User: The target is a DUF3768 domain-containing protein from Roseobacteraceae, and the binder is a nanobody. What is the site like?

Target: MLHLQGIGRLARRLGHLEQDDRQMGPPGDLRQLPLRSLRGDTTLAWEIDKPFRTKRIRRLNDAFRHGEVMHGTVVITEGIQSLGDDCIAAILAKIAEFDDFSEANDPHGEHDFGAFSHAGAKIFWKIDYFDRDLKYHSPDAANPDVTQRVLSVMLASEY

Starting nanobody, numbered sequentially like the target: QVQLQESGGGLVQAGGSLRLSCAASERLSSLFFMGWFRQAPGREREFLAQIIIVTGKTYYAESVKDRTTISRDNAKNTVYLEMNNLNADDTGIYFCAAYSLRRGRIGQLQPYWGQGTQVTVSS

The predicted pose of the binder on its target:
């Protein structure tokens, strides 16, 4: 019962995640300061910490994609399921090995989204950062102790 | 319900090897992935290796990939873990996991776990 409730929440977010990224334009980056800045840390501390935070998030996303954290965190749409088990397995392997990141498709450097073609279908995948209860956005995507990553796989037509 | 039974644990000398087996109660072809995890006391469960049943493709945790092999025997409904050059940090309970695809409006990989087998590395 709780498992199905969590799946329902994840399904509703599939259609709107790119909109959230667009709402976070360049001025929004300053609003994402880590909690240490709320304790009176200087602006210099923020500027130094941000590159390390992004690199840490990217490393966590790559590790997750490469199969290091699999427990209940991979979801696939009806379109992906309809392709059959061999295709699903091949698509997951391609996601694990995906490295076609550029400034155009990965402007924040987190390796949290990608697209590729498989057997004539366009595949999108993305990683979302939830709290450990899968209720809200993670309070700190750079901290695996408070974060549950969810990999979503879909056809481009389902986006 | 898939049932998994690990075997092959026990006491191992440092520098030695472990070879674990995981027998599934169903044909492996009904499963999507199988894998191995371990847990040291007071730590979270750690991924080691997995195999995609349909394709046979394997994936390994970076920390152990140079000394670890996962394999399968479909006729015996069994998946194996071999790990060489053991040290004290390899001590823990080793768990087999199997994953099926729960189909529906949103499909999800669903895990099944064995009871675990203790591996202890002595120096």
């Amino acid at each position: 019962m709780l498992h199905l409730q969590g799946i329902g929440r994840l399904a509703r977010r599939l259609g709107h995640l790119e909109q959230d990224d667009r709402q976070m334009g360049p001025p929004g980056d300053l609003r994402q300061l880590p909690l240490r800045s709320l304790r009176g840390d200087t602006t210099l501390a923020w500027e130094i910490d941000k590159p390390f935070r992004t690199k840490r998030i990217r490393r966590l996303n790559d590790a997750f994609r490469h199969g290091e954290v699999m427990h209940g965190t991979v979801v696939i749409t009806e379109g992906i399921q309809s392709l059959g088990d061999d295709c699903i397995a091949a698509i997951l392997a391609k996601i694990a090995e995906f490295d076609d990141f550029s400034e155009a498709n990965d402007p924040h450097g987190e390796h949290d989204f990608g697209a590729f073609s498989h057997a004539g279908a366009k595949i999108f995948w993305k990683i979302d950062y939830f709290d450990r209860d899968l209720k809200y956005h993670s309070p700190d995507a750079a901290n695996p102790d408070v974060t549950q990553r969810v990999l979503s796989v879909m056809l481009a037509s389902e986006y | 319900q898939v049932q998994l039974q690990e075997s092959g644990g026990g006491l191992v000398q440092a520098g030695g090897s472990l070879r674990l087996s995981c027998a599934a109660s169903e044909r492996l072809s009904s499963l999507f992935f199988m894998g191995w995890f371990r847990q040291a006391p007071g730590r979270e469960r750690e991924f080691l290796a997995q195999i995609i049943i349909v394709t046979g493709k394997t994936y390994y945790a970076e920390s152990v990939k140079d000394r670890t092999t996962i394999s399968r025997d479909n006729a015996k409904n069994t998946v194996y873990l071999e790990m060489n050059n053991l040290n004290a940090d390899d001590t823990g309970i080793y768990f087999c996991a199997a994953y099926s695809l729960r189909r529906g409006r949103i499909g999800q990989l669903q895990p099944y776990w064995g009871q675990g087998t203790q591996v202890t590395v002595s120096s």

Expert: The site combines a target strand, Thr73 to Ile76, with neighbouring loops and a helical surface that includes Gln81, Asp85, Ile88 and Leu92. Every structure and outcome here is computed, not measured.

User: Is L109W, in the nanobody's CDR3, likely to make it stickier?

Expert: No, likely far less sticky. Leu109 rests against target Val74 and shares a backbone hydrogen bond with it. With tryptophan, no reliable pose emerges, perhaps because the ring is too bulky.

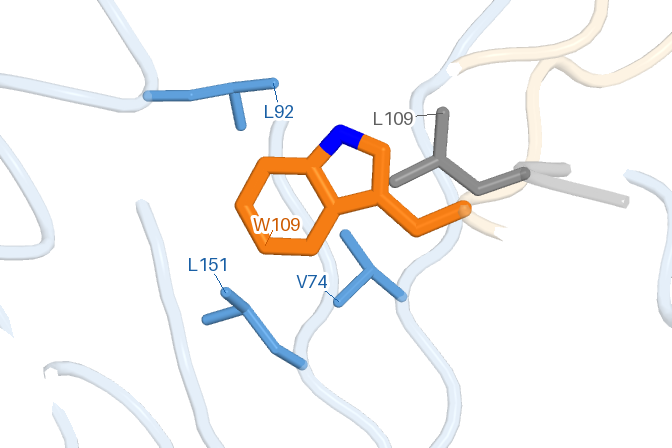
L109W near target Val74, Leu92 and Leu151, with the old side chain gray, the new one orange and target residues blue. Throughout, dashed lines are the polar contacts of just the one model drawn; some don't hold up in repeat predictions, and the text doesn't count them.

User: How does F32N/G107L rate: helps, hurts or neutral?

Expert: It hurts predicted binding. In CDR1, Phe32 covers target Asp85, Ile88 and Ala89, whereas the small, polar asparagine only grazes the helix. In CDR3, Leu107 leans on target Ile76 and Gln81 but loses glycine's backbone hydrogen bond to Ile76. The pose shifts, and either mutation could be responsible.

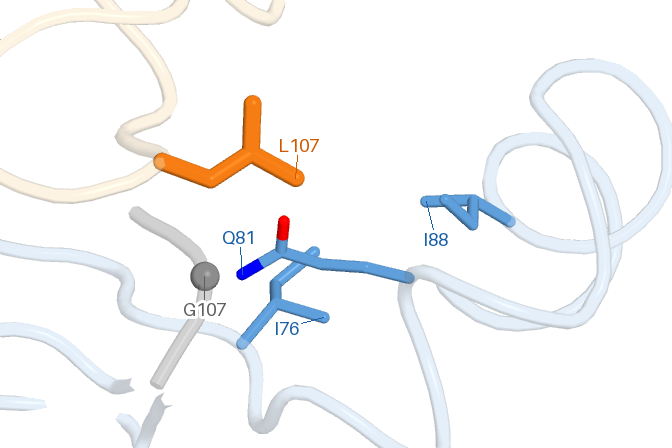
G107L with target Ile76, Gln81 and Ile88.

User: Is the R105T/L109W mutant a poorer binder than the best design so far?

Expert: Yes, it is predicted to be much poorer. Position 105 makes only glancing contact either way. Trp109 touches target Val74 without the backbone bond, and as the nanobody moves, its Phe32 and Phe33 lose helix contacts. Tryptophan is the likelier culprit, given its effect alone.

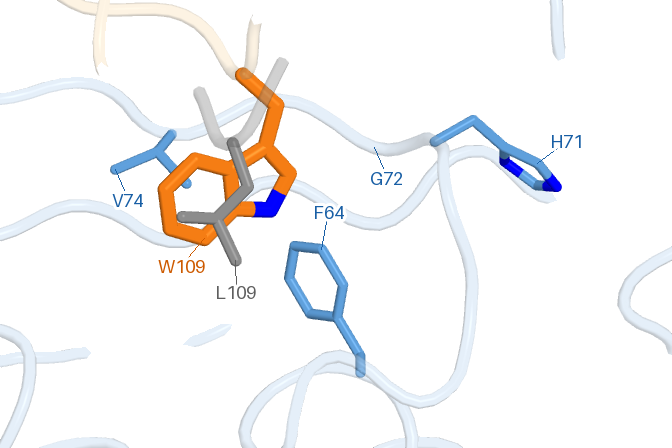
L109W with target Phe64, His71, Gly72 and Val74, the old binder laid onto the new pose.

User: Is R103N a gain-of-affinity mutation?

Expert: No, it reduces predicted affinity. Arg103 in CDR3 forms a salt bridge with target Asp85, while the shorter, uncharged asparagine merely brushes target Gln81. The pose shifts and CDR1 loses some packing, suggesting that the charge pair helps position the nanobody.

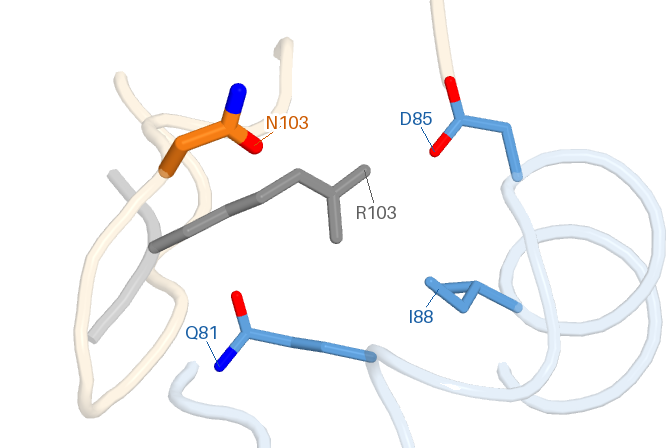
R103N with target Gln81, Asp85 and Ile88.

User: Weaker or stronger with I52V/L101F?

Expert: Stronger in the prediction, so this becomes the best design so far. In CDR3, Leu101 packs against target Ile76 alone, while phenylalanine also reaches Val74, Ile88 and Leu92, a hydrophobic patch between strand and helix. In CDR2, Val52 gives up isoleucine's faint contact with target Ala89. The wider packing may explain the gain, but neither mutation is isolated.

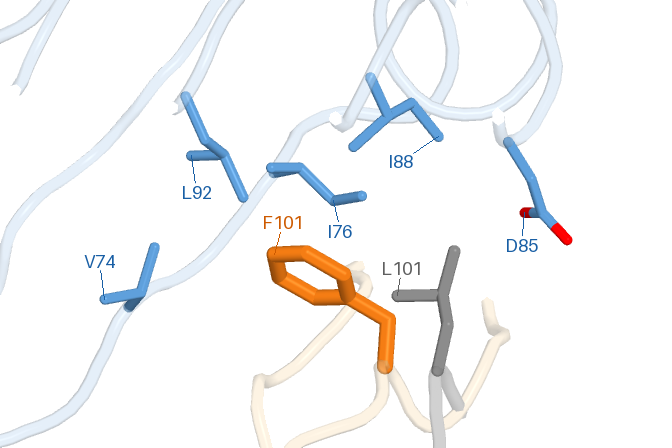
L101F with target Val74, Ile76, Asp85, Ile88 and Leu92.

User: Is S100G/Q108V likely to make it stickier?

Expert: No, likely less sticky. Position 100 has no lasting target contact either way. Gln108 lies against target Leu14 and Val75, but the shorter valine only skims the strand. Lost packing or a more flexible CDR3 could be the cause.

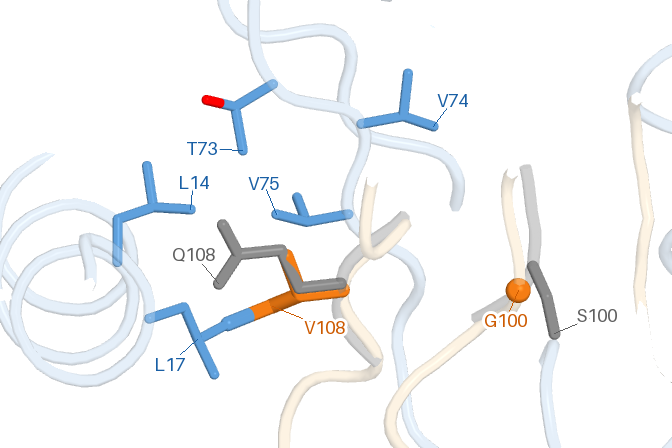
Q108V and S100G with target Leu14, Leu17, Thr73, Val74 and Val75.

User: How would you rate G107A?

Expert: It hurts, by the prediction. Alanine keeps the backbone bond to target Ile76 and adds packing against Ile76 and Gln81. The nanobody's Arg105 gains hydrogen bonds, while its Arg103 loses packing on Gln81. These contacts don't readily explain the drop; the loop may need glycine's small size or backbone freedom.

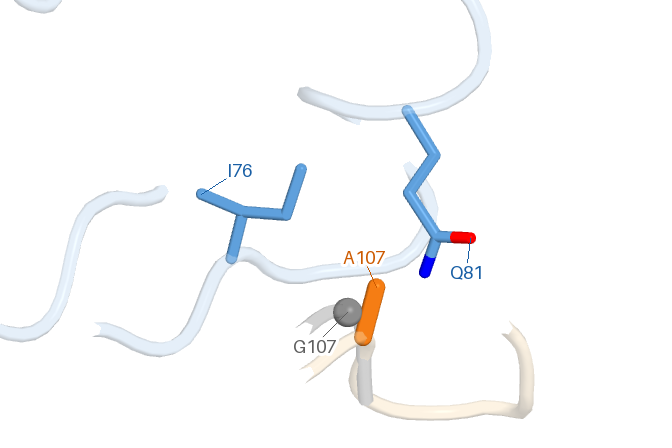
G107A with target Ile76 and Gln81.

User: Is F33W/G104L a poorer binder?

Expert: Yes, far poorer in the model, with no dependable pose. Beforehand, Phe33 sits on target Leu92, and the Gly104 backbone hydrogen-bonds to target Gln81. Both mutations add bulk, so either might crowd the interface.

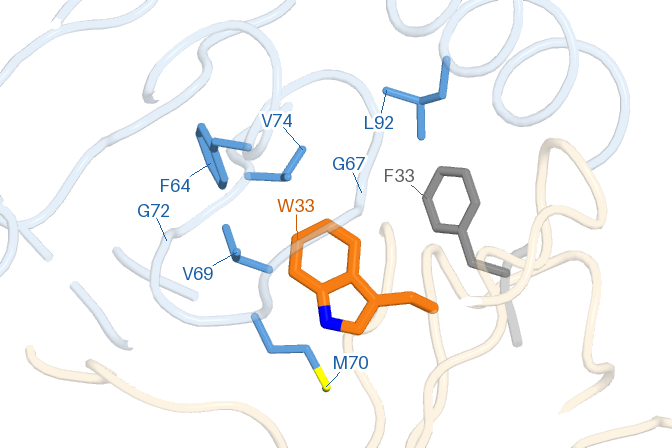
F33W with target residues including Phe64, Val74 and Leu92.

User: Does K57R gain affinity?

Expert: No, predicted affinity is about the same, and lysine stays. Lys57 in CDR2 has no stable target contact, and arginine only just reaches target Glu97, with no salt bridge despite the opposite charges.

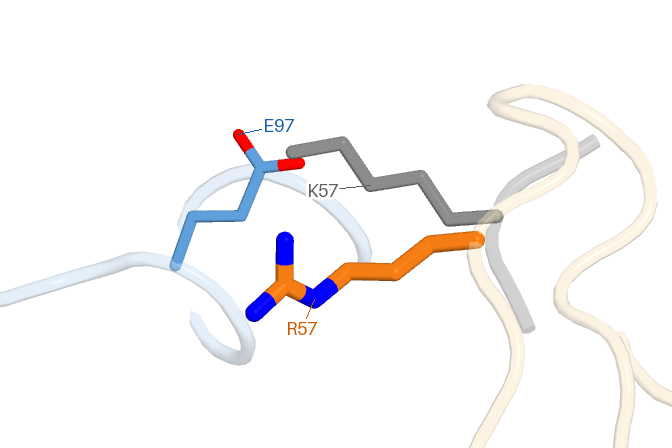
K57R with target Glu97.

User: Weaker or stronger with Y99Q/I106V/Q108V?

Expert: Weaker, as modelled. Tyr99 contacts target Val69, and glutamine contacts Met70 instead. Val106 keeps target Val75 but loses isoleucine's contact with Leu10, and Val108 again gives up glutamine's packing. Q108V has now appeared in two weaker mutants, though never alone.

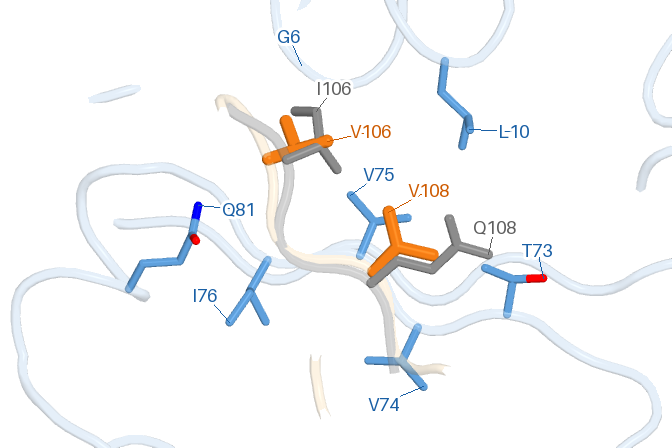
I106V and Q108V with target residues including Leu10, Thr73, Val74 and Val75.

User: Is V52I/F101L/Q108E likely to be stickier?

Expert: No, likely about unchanged, so it is not kept. Ile52 meets target Ala93, Leu101 retreats to target Ile76 alone, and Glu108 lies along target Thr73 and Val75. Since this undoes the earlier beneficial pair at no clear cost, glutamate, which is about as long as glutamine, may be compensating.

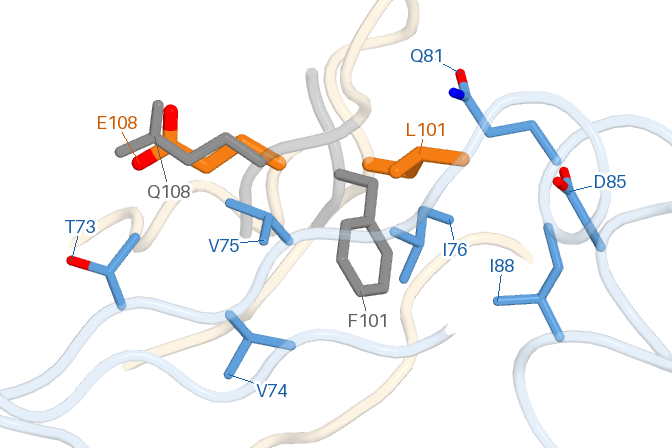
Q108E and F101L with target residues including Thr73, Val75, Ile76 and Ile88.

User: Does Y59R help or hurt, or is it neutral?

Expert: It hurts computed binding. Tyr59 in CDR2 rests on target His66. Arginine keeps that contact and adds a hydrogen bond to the His66 backbone and a salt bridge with target Glu68. However, the pose shifts and the nanobody's Phe101 loses target Val74 and Leu92, which may outweigh the new polar bonds.

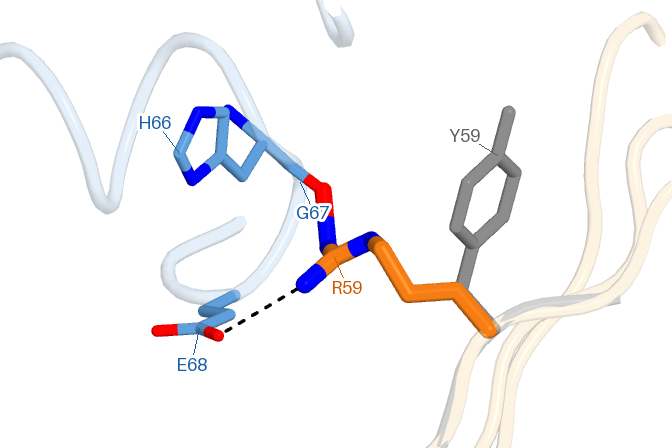
Y59R with target His66, Gly67 and Glu68, the old binder laid onto the new pose.

User: Is the V54L mutant a poorer binder?

Expert: No, it is predicted to bind better and is carried forward. Val54 in CDR2 touches target Ala89, and the longer leucine covers Ala90 too. Small alanines plausibly leave room for a larger hydrophobic side chain. Elsewhere, the nanobody's Glu44 gains a hydrogen bond to target His71, and its Phe47 and Tyr59 gain packing.

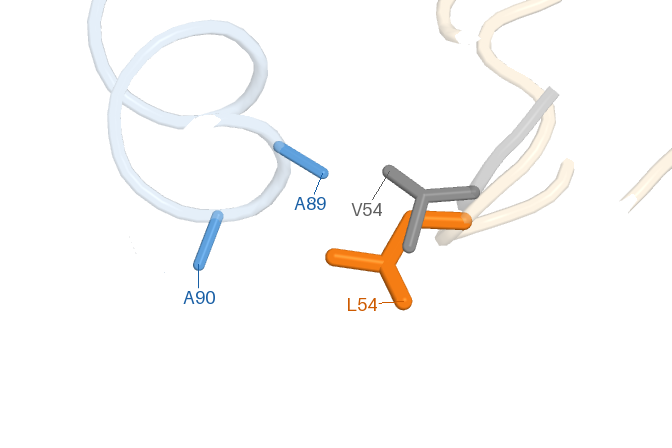
V54L with target Ala89 and Ala90.

User: Is F101L/I106V/P111I a gain in affinity?

Expert: Yes, predicted affinity improves, making this the best design so far. Leu101 keeps target Ile76 and Ile88 but loses Val74 and Leu92, Val106 stays on target Val75, and Ile111 grazes target Val69, where proline had no lasting contact. Those changes hardly explain the gain. It may come from elsewhere, as the nanobody's Thr55 now hydrogen-bonds to target Glu97 and its Phe33 reaches target Ala96. No single mutation can take the credit.

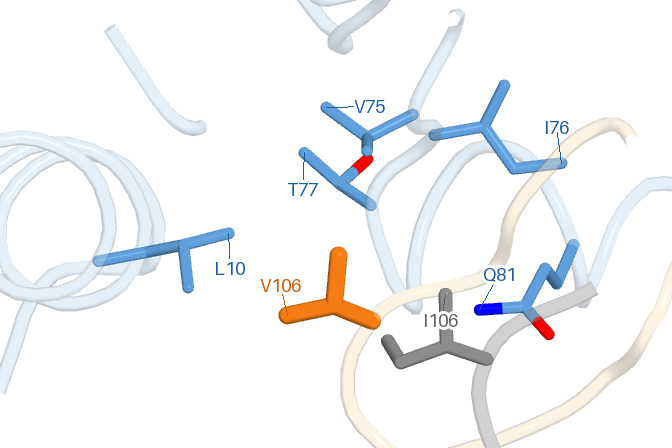
I106V with target Leu10, Val75, Ile76, Thr77 and Gln81.

User: Weaker or stronger with F32W/Q108S?

Expert: Much weaker, according to the prediction. Phe32 packs against target Ile88, Ala89 and Leu92. Tryptophan keeps Leu92, hydrogen-bonding to its backbone, but trades the others for Val74 and Leu151, and the nanobody's Phe33 loses Leu92. Ser108 also lacks glutamine's hydrogen bond to target Thr73. An oversized ring, a shortened side chain or both could be at fault.

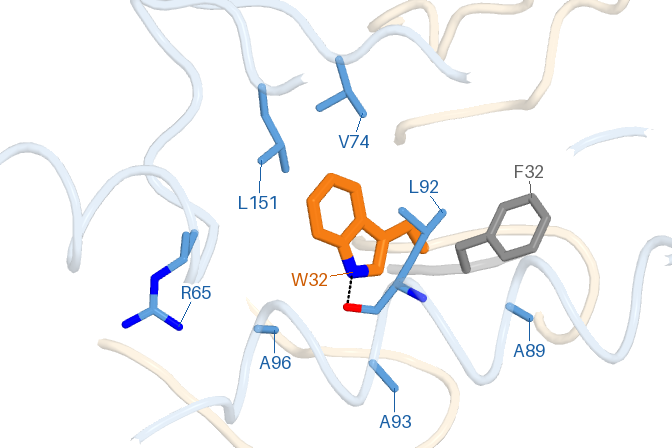
F32W with target residues including Val74, Ala89, Leu92 and Leu151.

User: Is F33I/Y59I/G107V likely to be stickier?

Expert: No, likely far less sticky. Ile33 contacts target Ala89 in place of Leu92 and Ala96. Ile59 moves onto the helix alanines, losing tyrosine's packing on target His66 and its hydrogen bond to the Ala96 backbone. Val107 touches target Ile76 and Gln81 without the backbone bond. The pose shifts, and the blame cannot be divided.

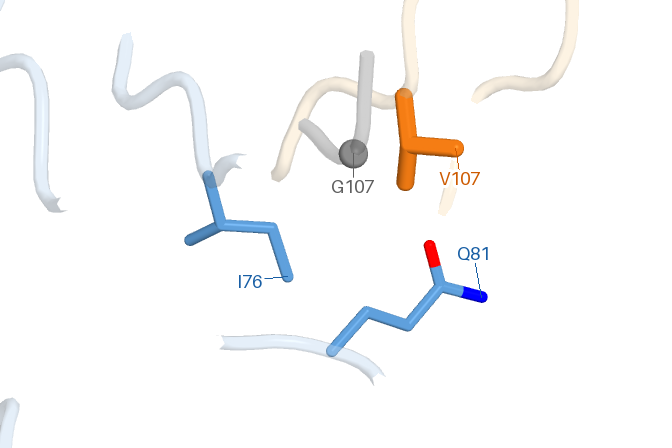
G107V with target Ile76 and Gln81.

User: What is the rating for G107K?

Expert: It hurts predicted binding severely. Lysine only brushes the target and loses the backbone bond to Ile76. The nanobody's Val106 also comes off target Val75, and its Arg103 loses a hydrogen bond to the backbone of target Gln81. As with the other replacements, a side chain here seems to disturb how CDR3 sits against the strand.

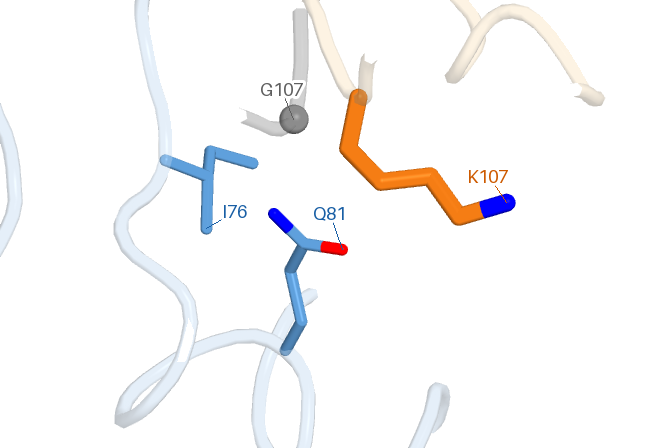
G107K with target Ile76 and Gln81.

User: Which design is best overall?

Expert: The one carrying I52V/V54L/I106V/P111I, with position 101 back to leucine. It is predicted to bind far better than the start, and its interface is modelled with confidence.

Final nanobody: QVQLQESGGGLVQAGGSLRLSCAASERLSSLFFMGWFRQAPGREREFLAQIVILTGKTYYAESVKDRTTISRDNAKNTVYLEMNNLNADDTGIYFCAAYSLRRGRVGQLQIYWGQGTQVTVSS

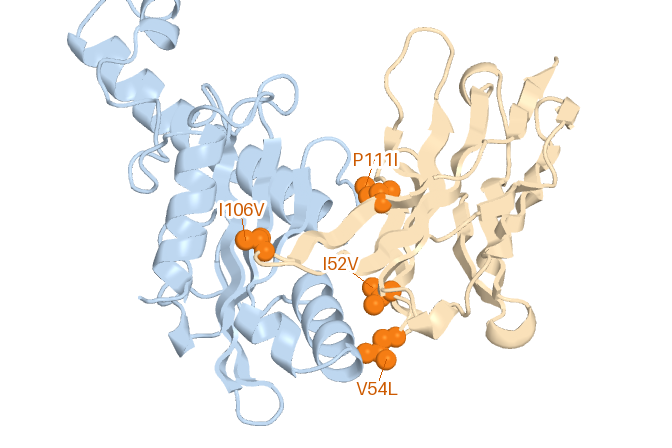
The whole final complex, with the target pale blue, the binder pale orange and side chains that differ from the start as orange spheres.

User: What does this target want from a binder?

Expert: The predictions favor a CDR3 that pairs with the target strand, with Gly107 bonding to target Ile76 and Leu109 to target Val74 through their backbones. Between them, a long polar side chain such as Gln108 appears to suit target Thr73, while Arg103 supplies a positive charge for target Asp85.

On the helix, they favor hydrophobic cover: Phe32 and Phe33 around target Leu92, Leu54 by target Ala90, and leucine or phenylalanine at 101 against target Ile76 and Ile88. The nanobody's Thr55 and Tyr59 add hydrogen bonds to target Glu97 and the Ala96 backbone.

They argue against replacing Gly107 or Arg103, and against tryptophan at 109 or arginine at 59. Tryptophan at 32 or 33, leucine at 104 and short side chains at 108 also look unfavorable, though only combined mutants support that. Extra contacts are a poor guide here when they come at the expense of the existing fit.